Student: The target is [ribosomal protein bS18]-alanine N-acetyltransferase from Shewanella.

Target sequence: MAHIASLAHSHPMSLSTIETCFGSLYTSIGVYLEGELQGFAILHQIFEDATLMDICIAPKSQGRGLGHLLLLHVIATACEGGAETLFLEVRESGVAAKALYIRDGFKETGRRKGYYKTEDGSEDAILMELHLSR

Starting nanobody, numbered sequentially: QLQLVESGGGLVQAGGSLRLSCTASGFTWWEGWFRQGPGKEREFVASIYVTSGSTYYADSVKGRFTISRDNAKNTLYLQMNSLKSEDTAVYYCAAARRLSSNTKHLELYWGKGTRVTVSS

Predicted starting complex, target first:
């Protein structure tokens, strides 16, 4: 899967430009300070199924508080769009990110063995879901 | 424009306590405290999600600092106990809300800061 986070990190590209390139099934969410992007998330949605494709905080932005803000806003956005389930994948070694997701109600539902390449071989991806019914 | 006004900073001896306040001029979805010590980058301290009351703390302040909010006064608090010289910093209130009613993007706002000095 191609990640667009490298484009945002390497070049000052607006989230509206990203949306234009990837169509109406994708929603970009940015956090701005005086017009400058501090972090972003990419949400994909088809009918009742939504997926958090990427969530990223710019290197100069402050830590886990801003990431949590983005996550909660992604959840709200998915609900507003009619999603019943929000999906994501996270590295097995991503303990801090996984803890954040669990705190906001995500549950582990599966595992893709050897999904990520590492120096010592490979690492599993943890599949997680948040139910948004009602 | 959302305005954030901090107060409550000052000089305090190590081991002491101080309470910071921040009043917001409008509705916010998320509020937090950051700090910038001498010669350091601004760092996260604590945050609260306004509607749910959920809180989050940096490891360096867990157990010593408590974030809270008085929704009726639209005021954010940071109770700082067991202060250490390392807590000396300018403390900034932060808030986020939608950039406009028709977008998913958020605008982050900062207060001007209030100085806390912890003497040994």
């Amino acid at each position: 899967m191609a990640h667009i986070a490298s484009l945002a990190h390497s070049h000052p590209m607006s989230l509206s430009t990203i949306e234009t390139c990837f169509g109406s099934l994708y929603t970009s969410i940015g956090v701005y300070l005086e017009g400058e992007l501090q972090g972003f998330a990419i949400l994909h949605q088809i009918f009742e199924d939504a997926t958090l494709m990427d969530i990223c905080i710019a290197p100069k932005s402050q830590g886990r508080g801003l990431g949590h803000l983005l996550l909660l806003h992604v959840i709200a956005t998915a609900c507003e769009g009619g999603a019943e389930t929000l999906f994501l994948e996270v590295r097995e070694s991503g303990v801090a990110a996984k803890a954040l997701y669990i705190r906001d109600g995500f549950k582990e539902t599966g595992r893709r063995k050897g999904y990520y390449k590492t120096e010592d071989g490979s690492e599993d991806a943890i599949l997680m879901e948040l139910h948004l019914s009602r | 424009q959302l305005q954030l006004v901090e107060s409550g900073g000052g000089l305090v001896q190590a081991g002491g306590s101080l309470r910071l306040s921040c009043t917001a001029s409008g509705f916010t979805w998320w509020e937090g405290w950051f700090r910038q010590g001498p010669g350091k980058e601004r760092e996260f301290v604590a945050s609260i999600y306004v509607t749910s009351g959920s809180t989050y703390y940096a490891d360096s302040v867990k157990g010593r600092f408590t974030i809270s909010r008085d929704n009726a006064k639209n005021t954010l608090y940071l109770q700082m106990n067991s202060l250490k010289s390392e807590d000396t910093a300018v403390y900034y209130c932060a808030a986020a809300r939608r950039l406009s009613s028709n977008t998913k993007h958020l605008e982050l706002y900062w207060g001007k800061g209030t100085r806390v000095t912890v003497s040994s």

The structures and binding effects discussed here are predictions, not measurements.

What does H105S do in the binder?

Tutor: It is predicted to stabilize the complex. His105 lies along target Ser28, Ile29, Gly30 and Tyr32, hydrogen bonding to the Gly30 backbone. Serine keeps that bond and the contacts with Gly30 and Tyr32, so a small polar group may be enough. Elsewhere, binder Tyr49 gains contact with target His73, while binder Arg98 loses its salt bridge to target Glu80. H105S is carried forward.

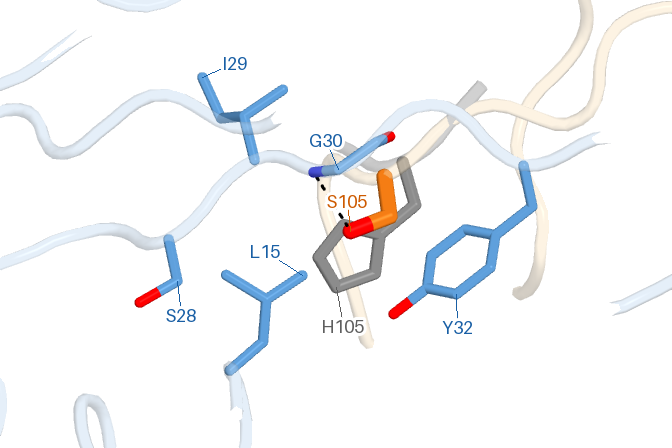
H105S, with the old side chain gray, the new one orange, and target Ser28, Ile29, Gly30 and Tyr32 blue. Each close-up shows one of several predicted models, with close polar atoms joined by dashes; only those that persist from model to model count as bonds in the text.

Student: How does L106W fare?

Tutor: It brings a large predicted loss. Leu106 pairs its backbone with target Gly30 and Tyr32 on a strand, and rests its side chain against Leu69 and His73 on a helix. The mutant cannot be placed reliably on the target. Perhaps tryptophan is too bulky for that space.

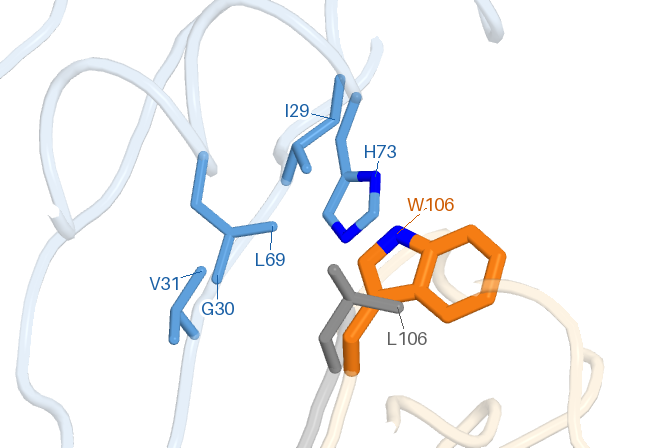
L106W beside target Gly30, Val31, Leu69 and His73.

Student: And K104Q?

Tutor: Predicted affinity is about unchanged. Like lysine, glutamine touches target Thr27, Ile29 and Thr77 and keeps a backbone hydrogen bond with His73. It gives up the salt bridge to target Glu80, which therefore seems dispensable. The best design so far stays as it is.

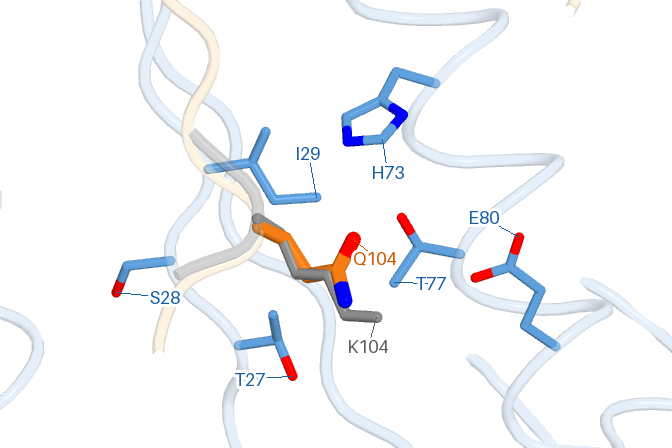
K104Q near target Thr27, Ile29, His73, Thr77 and Glu80.

Student: What about W29V and K104Q together?

Tutor: Predicted affinity increases greatly, and both substitutions are kept. Binder Trp29 only grazes target His73, and valine has no lasting contact. Gln104 again lacks the salt bridge, but now adds hydrogen bonds to target His73 and Thr77. Since K104Q alone is neutral, W29V makes the difference, at least alongside glutamine. Its own contacts don't explain why, though removing a large ring might let the binder's loops settle differently.

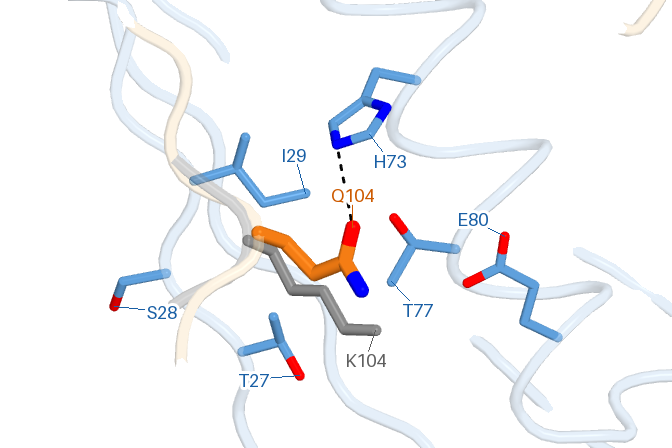
K104Q in the double mutant, with target Thr27, Ile29, His73, Thr77 and Glu80.

Student: What happens with E107F?

Tutor: That is predicted to destabilize the complex. Glu107 hydrogen bonds to the backbone of target Glu34, in a loop. Phenylalanine cannot, and leans on target Tyr32 and Glu34 instead, while binder Tyr49 loses contact with target Leu72. Accommodating the ring may disturb the fit elsewhere, and glutamate stays.

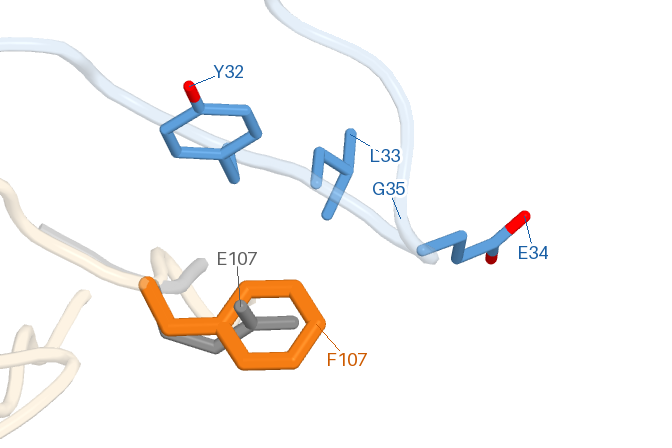
E107F alongside target Tyr32, Leu33, Glu34 and Gly35.

Student: How about Y49F?

Tutor: The result is a predicted loss. Both rings sit against Leu72, His73 and Ala76 on the target helix, but only tyrosine has a hydroxyl to hydrogen bond with His73. Losing that bond is the likely cost.

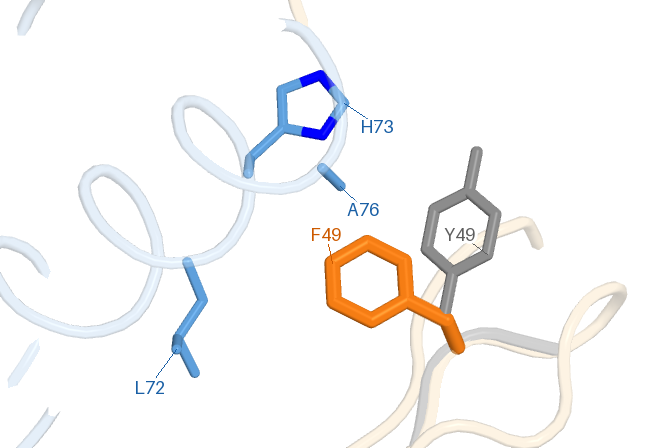
Y49F with target Leu72, His73 and Ala76, the old binder overlaid on the new pose.

Student: What does E107V give?

Tutor: There is essentially no predicted change, and it is not adopted. Valine loses the hydrogen bond to target Glu34 and merely brushes Tyr32. That bond apparently matters little, which suggests that phenylalanine's trouble here is its size or shape.

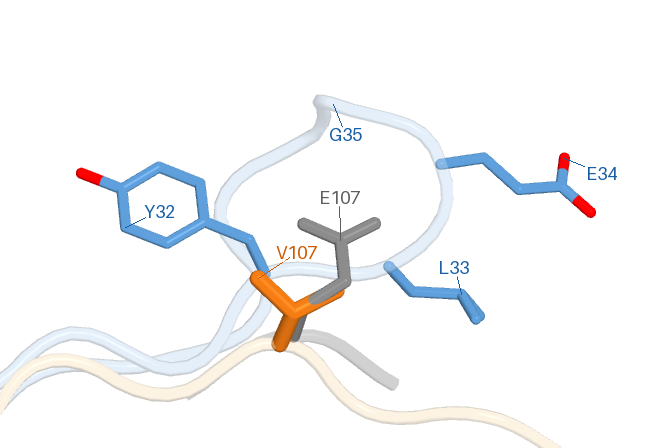
E107V next to target Tyr32, Leu33, Glu34 and Gly35.

Student: And the L99Y mutant?

Tutor: Predicted affinity holds about level. Either side chain lies against target Tyr32, and the ring and hydroxyl find no additional partner. The binder keeps Leu99.

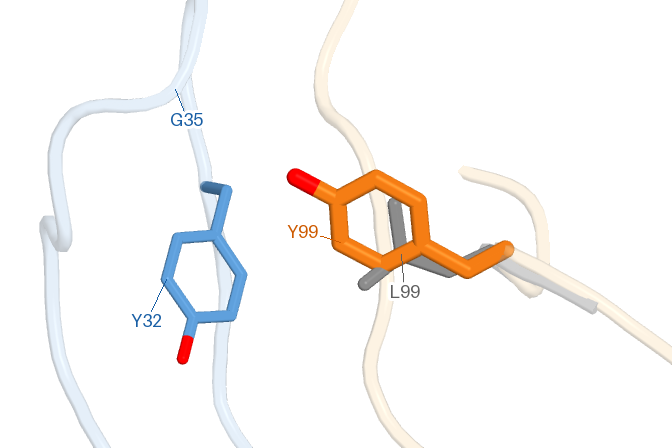
L99Y with target Tyr32 and Gly35.

Student: How does L106I compare with the best design so far?

Tutor: Predicted affinity decreases. Isoleucine preserves the backbone pairing with target Gly30 and Tyr32 and the contact with His73, but touches Val31 in place of Leu69. It is the same size as leucine and branches closer to the backbone, so shape probably matters for reaching the helix.

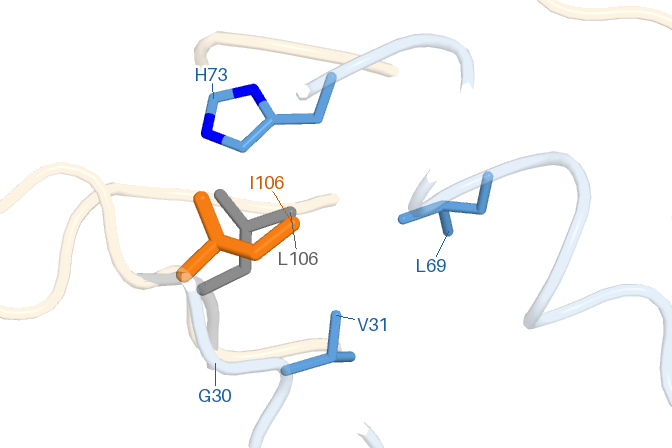
L106I among target Gly30, Val31, Leu69 and His73.

Student: What is the effect of Y56H?

Tutor: It is predicted to destabilize the complex severely. Tyr56 spans two helical target residues, His68 and Arg103, whereas histidine touches only His68. The smaller, more polar ring may be a poor match for a site that favors nonpolar packing, which the carbon stem of an arginine can offer.

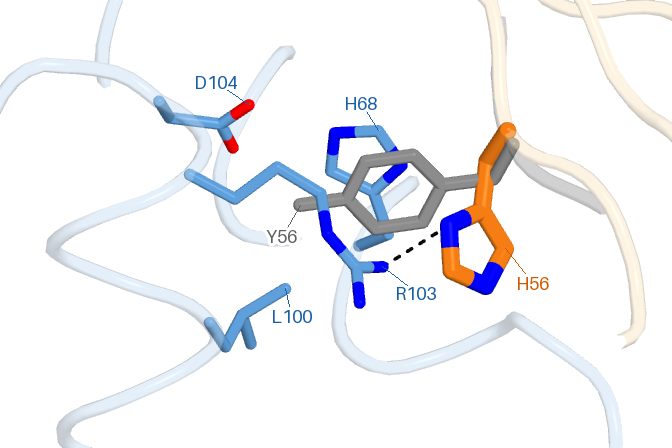
Y56H near target His68, Leu100, Arg103 and Asp104.

Student: And L106Y?

Tutor: Predicted affinity decreases sharply. Leucine fits against target Leu69 and His73, but with tyrosine no dependable binding arrangement emerges, so there are no new contacts to read. As with tryptophan, crowding between strand and helix is a reasonable guess.

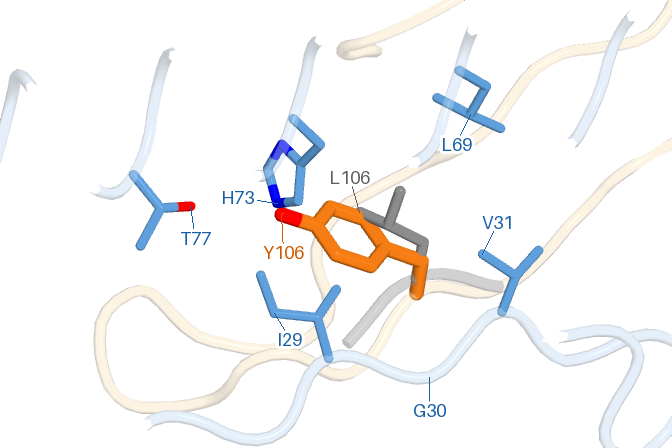
L106Y laid onto the earlier design's pose, with target Gly30, Val31, Leu69 and His73.

Student: What about combining Y49M and L108D?

Tutor: The pair gives a large predicted loss. Tyr49 covers target Leu72, His73 and Ala76 and bonds to His73, while Leu108 touches target Val31 and pairs its backbone with Tyr32. The mutant's placement is uncertain. Methionine lacks the hydroxyl, and aspartate would bring charge to a nonpolar patch, but the loss cannot be assigned to either alone.

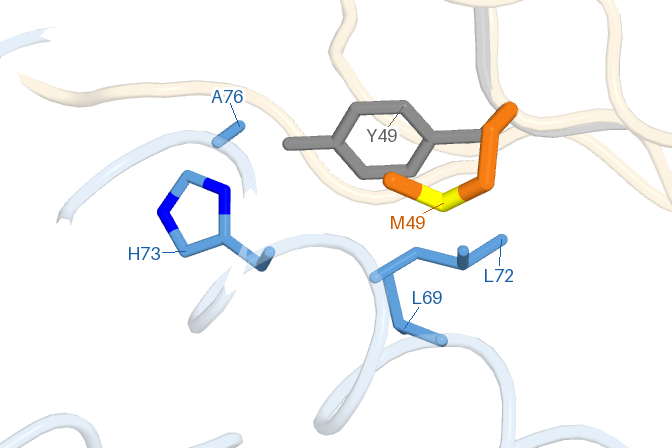
Y49M in the double mutant, laid onto the earlier design's pose, with target Leu69, Leu72, His73 and Ala76.

Student: How does Y56L turn out?

Tutor: It yields a predicted gain and joins the best design so far. Leucine retains tyrosine's contacts with target His68 and Arg103, and binder Gln104 gains packing against target His73. Taken with Y56H, this suggests that nonpolar packing matters more than a ring, although the local contacts don't show why leucine beats tyrosine.

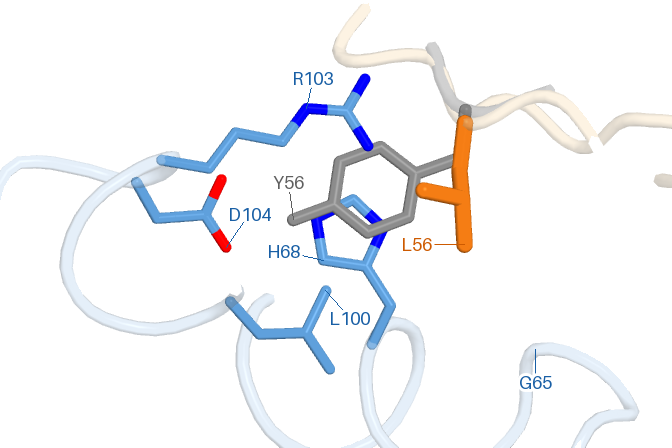
Y56L beside target Gly65, His68, Leu100 and Arg103.

Student: What does W30Y do?

Tutor: It is predicted to destabilize the complex. Both residues meet target Leu69, so the contacts leave the difference unexplained. Tryptophan's broader ring may cover that leucine better, and it stays.

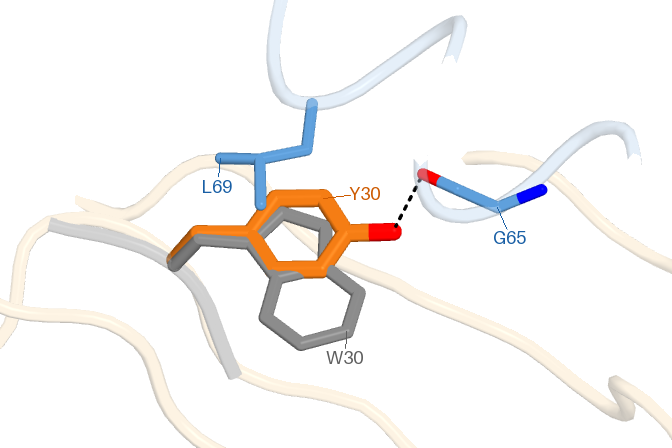
W30Y with target Gly65 and Leu69.

Student: And W30I with Q104H?

Tutor: Predicted affinity decreases greatly. Ile30 keeps the contact with target Leu69 and adds His73. His104 still touches target Thr27, Ile29 and Thr77 and keeps the backbone bond with His73, but loses glutamine's packing on His73 and its additional hydrogen bonds to His73 and Thr77.

The wider interface shifts too. Binder Phe34 and Phe44 gain contacts with target Gly65 and His68, while binder Tyr49, Ser54 and Leu56 part from target Leu69, Leu72 and Arg103, respectively. Either substitution or both could be responsible, and neither is kept.

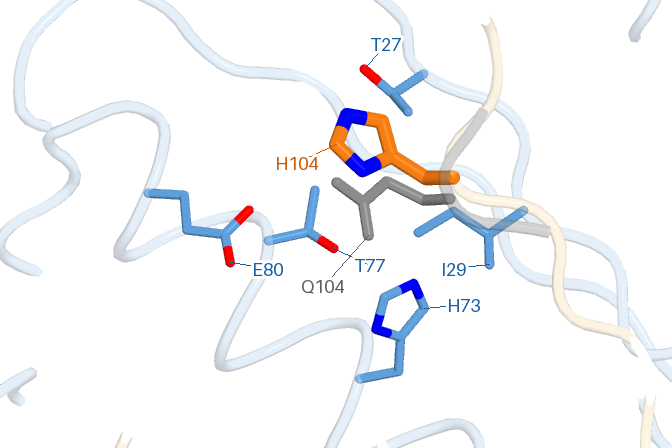
Q104H in the double mutant, with target Thr27, Ile29, His73, Thr77 and Glu80.

Student: Which design ranks highest overall?

Tutor: The one carrying W29V, Y56L, K104Q and H105S, with a large predicted gain over the start and a confidently modelled interface.

Its sequence is: QLQLVESGGGLVQAGGSLRLSCTASGFTVWEGWFRQGPGKEREFVASIYVTSGSTLYADSVKGRFTISRDNAKNTLYLQMNSLKSEDTAVYYCAAARRLSSNTQSLELYWGKGTRVTVSS

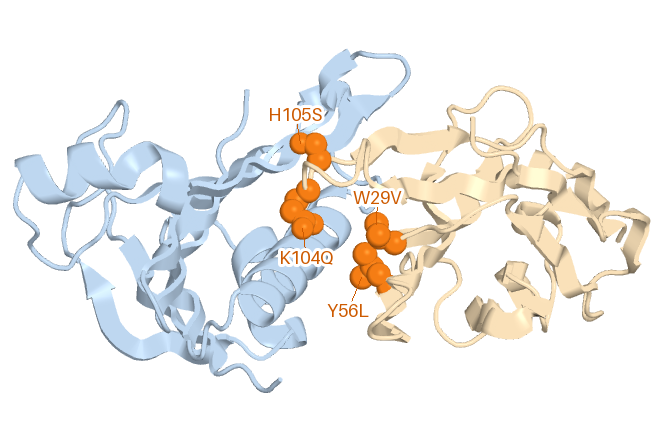
The whole final complex, with the target pale blue, the binder pale orange and side chains that differ from the start as orange spheres.

Student: So what does this target want from a binder?

Tutor: The predictions favor a binder that pairs with the target strand at Gly30 and Tyr32 while covering the helix from Leu69 to Thr77. Binder Leu106 and Leu108 supply the backbone pairing and nonpolar packing. Along the helix, the preferred binder residues are a broad Trp30, a Tyr49 whose hydroxyl reaches target His73, and a hydrogen-bonding Gln104 accompanied by a small Val29. Binder position 105 suits a small polar serine, and 56 a leucine against target His68 and Arg103.

Binder positions 99 and 107 allow some variation, and the salt bridges to target Glu80 appear optional. The predictions argue against aromatic rings or isoleucine at 106, histidine at 56, phenylalanine at 49 or 107, tyrosine at 30, and the pairs Y49M with L108D and W30I with Q104H.